Scientist: This site on a thioredoxin-dependent peroxiredoxin mixes exposed phenylalanine rings with polar loop backbone and charged side chains. How does a binder cover the greasy parts while satisfying the polar ones?

The target is: MLRRFSMLPLSGGIARRSFFRTAPLFNLDYQAYRTATVREAAPEFAGKAVVDGKIKDISMNDYKGKYIVLFFYPLDFTFVCPTEIVSFSDSHAEFEKLNTQVIAVSCDSHFSHLAWVETPRKKGGLGEMKIPLLSDFTKEISRDYGVLVEEQGLSLRALFVIDDKGILRHVTINDLPVGRNVDEVLRVVQAFQYADKTGDVIPCNWKPGKETMKVEAAKEYFEKNL

The starting design, a helical minibinder of 79 residues, is: MSEERKKELEELFGIQYEFEKALIRNSRDGIMTEEEAKESAQENLLKNLKIEFGISEEEAQKFFREVYKKAIEKLKEEN

Colleague: Every structure and binding effect here is predicted by a model, and none is an experimental finding. Each candidate is made from the incumbent, the best design so far, and compared with it.

Scientist: What does p.Met32Ser do, in the binder's loop between helices 1 and 2?

Colleague: Predicted affinity rises sharply, making this the incumbent. Serine touches target Phe111, as methionine does. Elsewhere, binder Glu36 reaches that ring, binder Asn26 and Ser40 gain hydrogen bonds to target Glu118 and Ser109 respectively, and binder Lys21 no longer sits near the like charge of target Lys123. The smaller side chain may let the surrounding surfaces settle together.

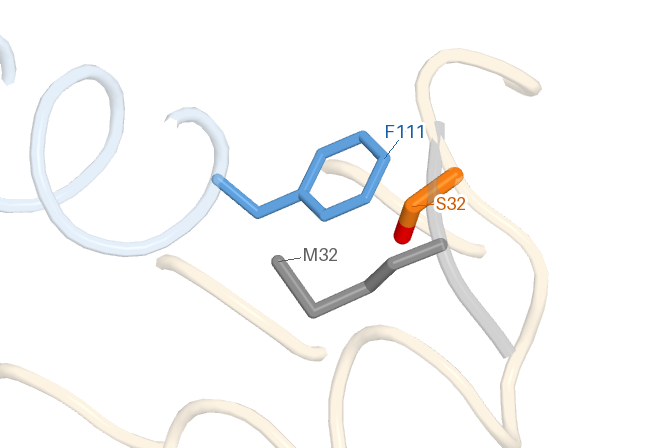
Binder p.Met32Ser beside target Phe111, with the old side chain gray, the new one orange and the target blue. Dashes in these pictures mark polar contacts in a single prediction; the text follows the consensus of the predictions, so the two can differ.

Scientist: And p.Asn48Gln in helix 2 with p.Lys74Glu in helix 3?

Colleague: The pair ranks higher and is carried forward. In the incumbent, Asn48 only grazes the target loop from Leu75 to Thr78, whereas Gln48 hydrogen-bonds to the Phe77 backbone and rests against Thr78. Position 74 has no stable contact either way. Glutamine's extra reach is a plausible cause, though neither substitution is isolated.

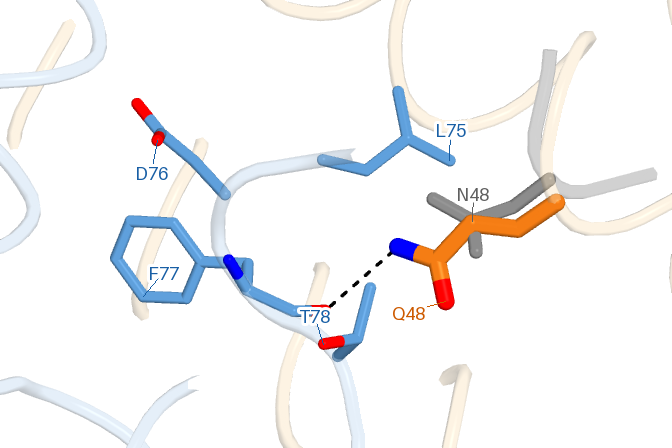
Binder p.Asn48Gln with target Leu75, Asp76, Phe77 and Thr78.

Scientist: What about p.Leu23Tyr in helix 1, with p.Gln48Thr and p.Ile51Val in helix 2?

Colleague: That candidate is far less likely to bind, by the model, and cannot be placed reliably. In the incumbent, Leu23 meets target Phe111 and Ala115, Gln48 bonds to the loop backbone, and Ile51 meets target Gln152 and Leu154. Tyrosine may crowd its site, or the shorter side chains may lose reach.

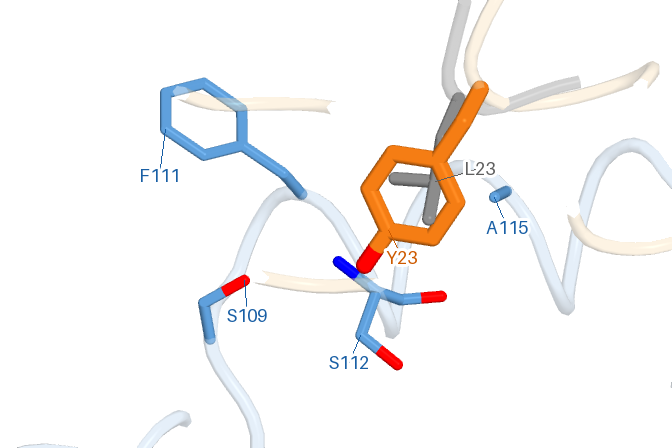
Binder p.Leu23Tyr with target Ser109, Phe111, Ser112 and Ala115.

Scientist: How does p.Ala41Gly fare, in helix 2?

Colleague: It ranks about level, so the incumbent stays. Neither residue holds a contact with the target, although a salt bridge between binder Glu18 and target Lys123 disappears.

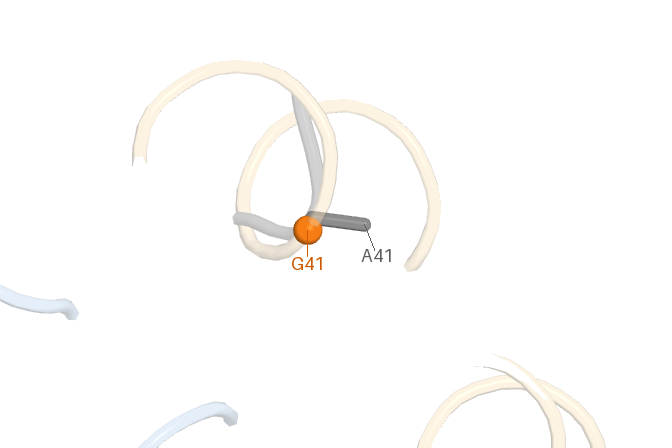
Binder p.Ala41Gly, with no target residue close enough to draw.

Scientist: And p.Phe19Asn, in helix 1?

Colleague: Predicted affinity falls steeply. Phe19 lies against target Phe77, Ser112 and Ala115, while asparagine keeps only Phe77, and binder Glu18 loses its salt bridge. New links from binder Gln16 to the target's Phe77 backbone and from binder Glu43 to target Lys139 do not compensate. Burying a polar amide beside an aromatic ring may be costly.

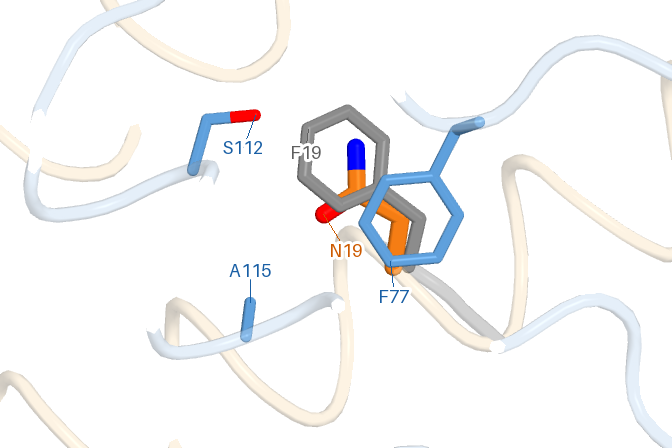
Binder p.Phe19Asn with target Phe77, Ser112 and Ala115.

Scientist: Suppose helix 1 takes p.Ile15Leu and p.Phe19Arg together.

Colleague: It becomes a poorer predicted binder. Leu15 keeps isoleucine's contacts with target Phe77, Phe79 and Gly124 and adds Thr78, but Arg19 retains only Phe77. Among other shifts, binder Asn44 loses its bond to the target's Asp76 backbone, and binder Lys21 approaches target Lys123 again. Charge may suit position 19 poorly, but the effects are entangled.

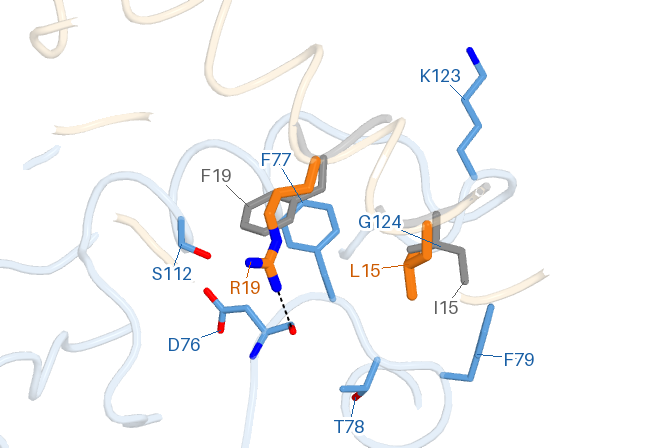
Binder p.Ile15Leu and p.Phe19Arg near target Phe77, Thr78, Phe79 and Gly124.

Scientist: What of p.Leu12Ile, p.Ile15Val and p.Asn26Val, all in helix 1?

Colleague: They rank far lower, with no dependable bound arrangement. The incumbent's Leu12 brushes target Phe77, Ile15 covers Phe77 and Phe79, and Asn26 bonds to target Glu118. Valine's side chain cannot make that hydrogen bond, and added beta-branching may strain the helix.

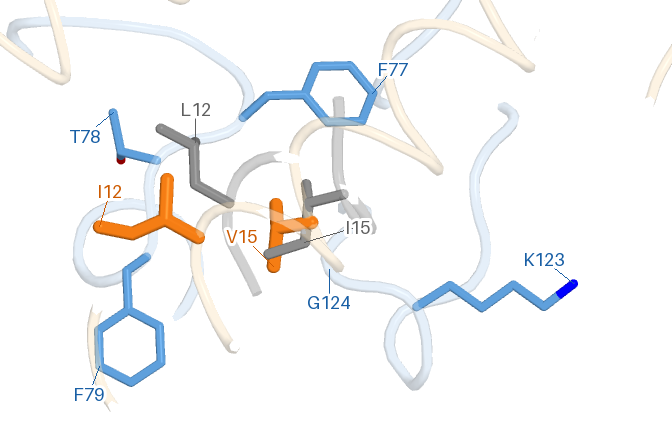
Binder p.Ile15Val and p.Leu12Ile near target Phe77, Phe79 and Gly124.

Scientist: And p.Glu18Tyr in helix 1 with p.Ile51Thr in helix 2?

Colleague: By the model, binding is much less likely, and the new contacts are uncertain. Tyrosine removes the charge that pairs with target Lys123, while threonine puts a hydroxyl where isoleucine meets target Gln152 and Leu154. Either could be responsible.

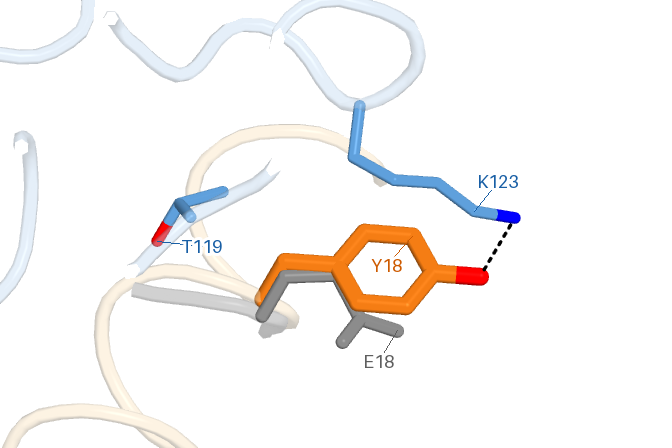
Binder p.Glu18Tyr with target Thr119 and Lys123.

Scientist: How about p.Phe19Val in helix 1 with p.Glu36Leu in helix 2?

Colleague: This is a much poorer predicted binder. The original residues touch target Phe77 and Phe111 respectively, so both aromatic patches may be disturbed. Without a trustworthy complex, the contacts cannot settle the cause.

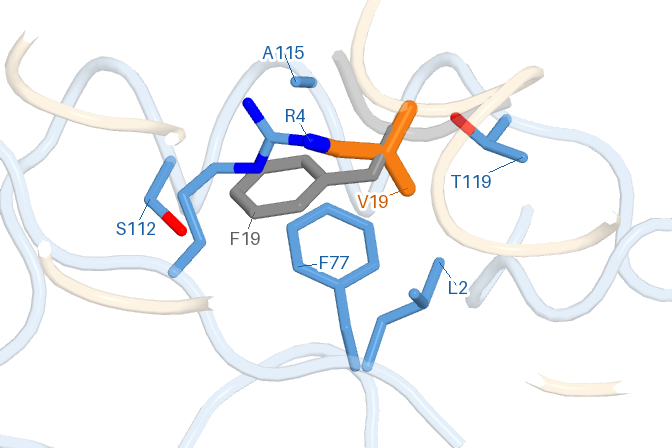
Binder p.Phe19Val near target Phe77, Ser112 and Ala115.

Scientist: What follows from p.Glu18His in helix 1, plus p.Ile31Met and p.Ser32Ile in the loop?

Colleague: A large fall in predicted affinity, with no reliable placement. The incumbent pairs Glu18 with target Lys123, sets Ile31 against target Phe111 and Leu114, and tucks Ser32 beside Phe111. Renewed bulk at 32 might undo serine's benefit, but the other substitutions could matter as much.

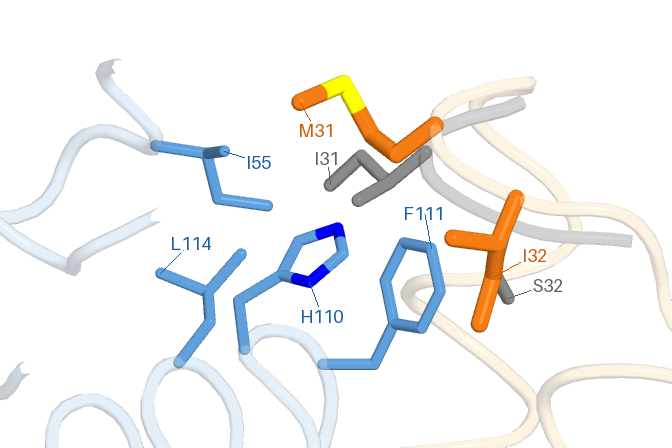
Binder p.Ile31Met and p.Ser32Ile, laid onto the earlier design's pose, near target Phe111 and Leu114.

Scientist: And p.Glu11Leu in helix 1 with p.Ile31Phe in the loop?

Colleague: That ranks much lower, and its binding geometry is unresolved. Glu11 only skims target Phe79 in the incumbent, whereas Ile31 fits against target Phe111 and Leu114. A rigid ring may not fit there, though this pair cannot establish that.

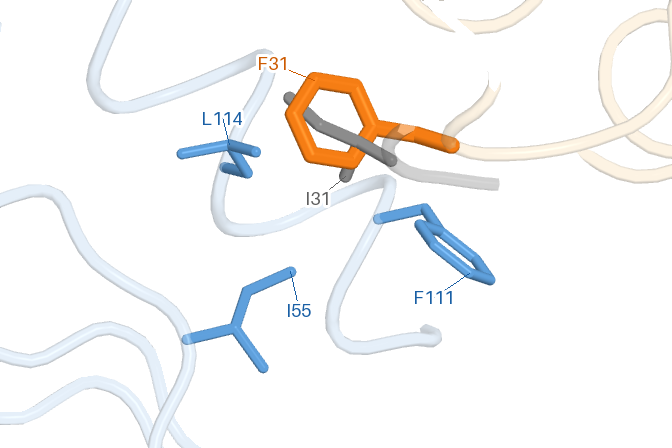
Binder p.Ile31Phe with target Ile55, Phe111 and Leu114.

Scientist: What happens with p.Ile15Leu in helix 1 and p.Ile51Ala in helix 2?

Colleague: Predicted affinity drops a long way. Leu15 again keeps the old contacts and adds target Thr78, but Ala51 loses target Leu154 and scarcely reaches Gln152. Lost nonpolar contact at 51 seems the likelier cause, although it is not tested alone.

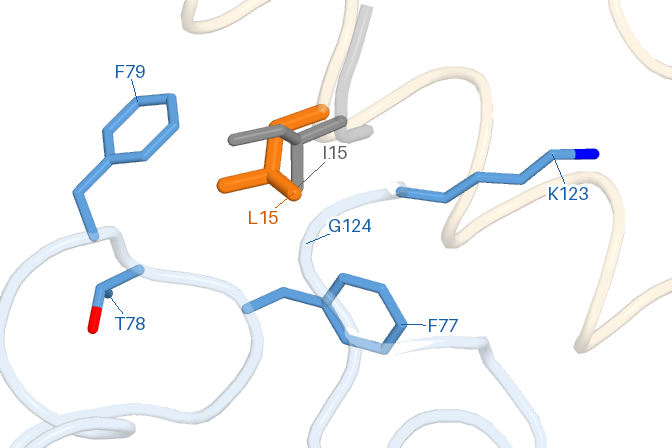
Binder p.Ile15Leu near target Phe77, Thr78, Phe79 and Gly124.

Scientist: And p.Ala22Phe by itself, in helix 1?

Colleague: The candidate is far less likely to bind, by the model. Alanine's methyl group sits directly against target Ala115, and with phenylalanine no convincing complex emerges. The surfaces probably approach too closely to admit a ring.

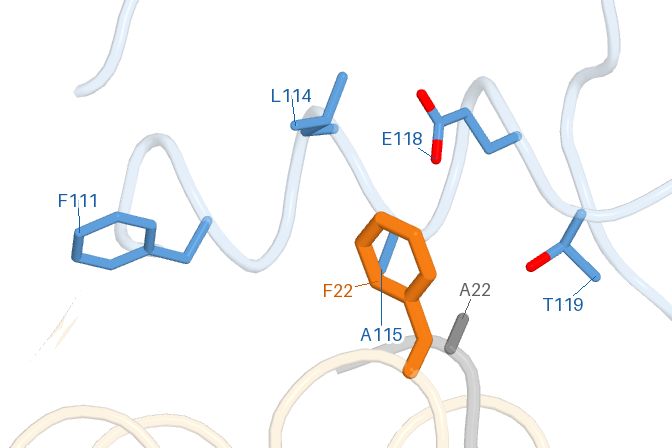
Binder p.Ala22Phe near target Leu114, Ala115 and Glu118.

Scientist: What does p.Ile15Asn do in that helix?

Colleague: The ranking is essentially unchanged, and the incumbent remains. Isoleucine's contacts with target Phe77, Phe79 and Gly124 give way to glancing ones with Lys123 and Gly124. The contacts do not explain why that costs so little.

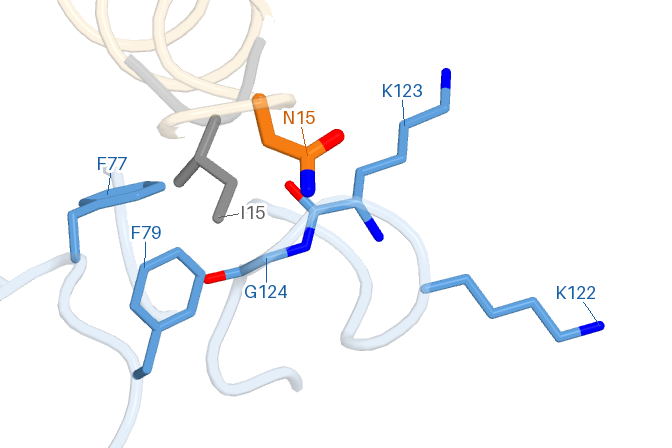
Binder p.Ile15Asn near target Phe77, Phe79, Lys123 and Gly124.

Scientist: And p.Ile15Ala at the same position?

Colleague: It ranks far lower. Alanine gives up the same packing and only brushes target Phe77 and Lys123. Since asparagine is tolerated, lost hydrophobic contact cannot be the whole explanation, and side-chain size may matter.

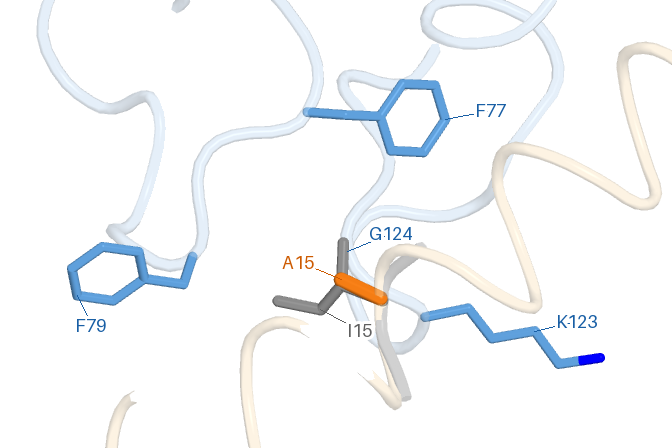
Binder p.Ile15Ala with target Phe77, Phe79, Lys123 and Gly124.

Scientist: How do p.Phe19Ala and p.Glu20Met in helix 1 fare with p.Ala41Gly in helix 2?

Colleague: Together they give a better predicted binder, the new incumbent. Ala19 keeps target Phe77 but loses Ser112 and Ala115, while positions 20 and 41 have no lasting target contact before or after. Binder Leu12 now meets target Phe79, and binder Gln48 adds a bond to the target's Asp76 backbone. The helices may seat differently against that loop. The ring at 19 is dispensable in this combination, but no single substitution earns the credit.

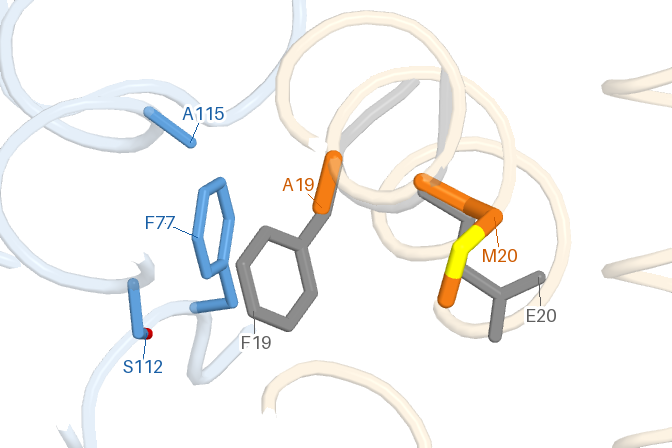
Binder p.Phe19Ala and p.Glu20Met with target Phe77, Ser112 and Ala115.

Scientist: What about p.Asp29Glu, at the end of helix 1?

Colleague: Predicted affinity holds about steady, and the substitution is not kept. Both residues carry the same charge, and neither consistently touches the target.

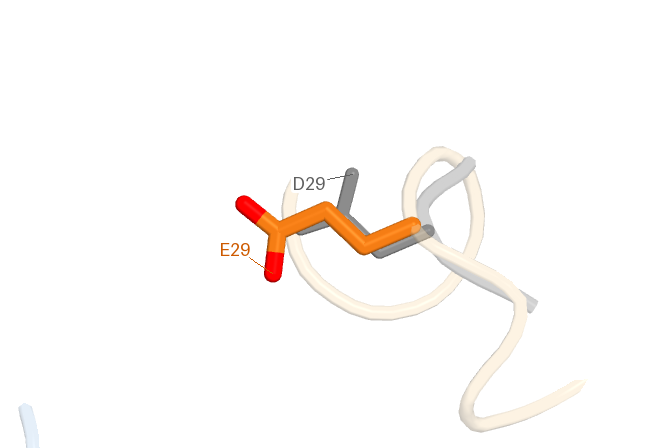
Binder p.Asp29Glu, with no target residue near enough to show.

Scientist: And p.Gln48Leu, in helix 2?

Colleague: It ranks lower. Leucine preserves glutamine's contacts with target Leu75 and Thr78 but loses the hydrogen bonds to the Asp76 and Phe77 backbone. That suggests the amide contributes something that bulk alone cannot.

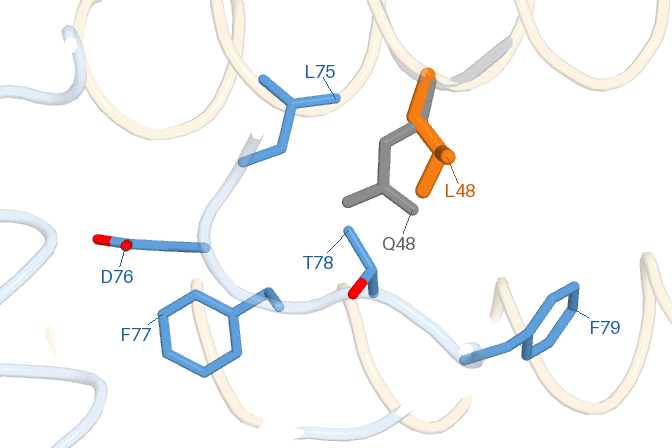
Binder p.Gln48Leu near target Leu75, Asp76, Phe77 and Thr78.

Scientist: Which design comes out best overall?

Colleague: The one carrying p.Phe19Ala, p.Glu20Met, p.Met32Ser, p.Ala41Gly, p.Asn48Gln and p.Lys74Glu. It ranks far above the start, with a confidently predicted interface.

Its sequence is: MSEERKKELEELFGIQYEAMKALIRNSRDGISTEEEAKESGQENLLKQLKIEFGISEEEAQKFFREVYKKAIEELKEEN

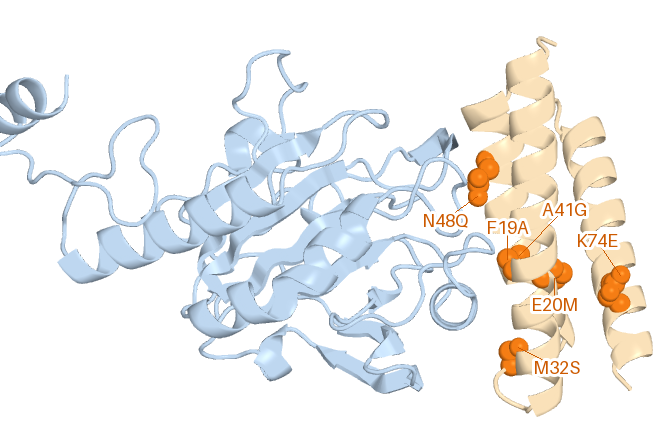
The final complex, with the target pale blue, the binder pale orange and side chains that differ from the start as orange spheres.

Scientist: So what does this target want from a binder?

Colleague: The predictions favor covering its aromatic patches while hydrogen-bonding to the polar groups beside them. Around target Phe77 and Phe79, that means binder Leu12, a residue larger than alanine at 15, and glutamine at 48 to reach the loop backbone alongside Asn44. Around target Phe111, they favor a small serine at binder position 32, with Leu23, Ile31 and Glu36 retained. The best design also keeps Ile51 against target Leu154, Glu18 beside target Lys123, and Asn26 and Ser40 bonded to target Glu118 and Ser109.

They disfavor a bulky ring at binder position 22, alanine at 15, leucine at 48 and asparagine at 19, where alanine serves in combination. Shortening Ile51 or replacing Ile31 also looks risky, though that evidence comes only from combined substitutions.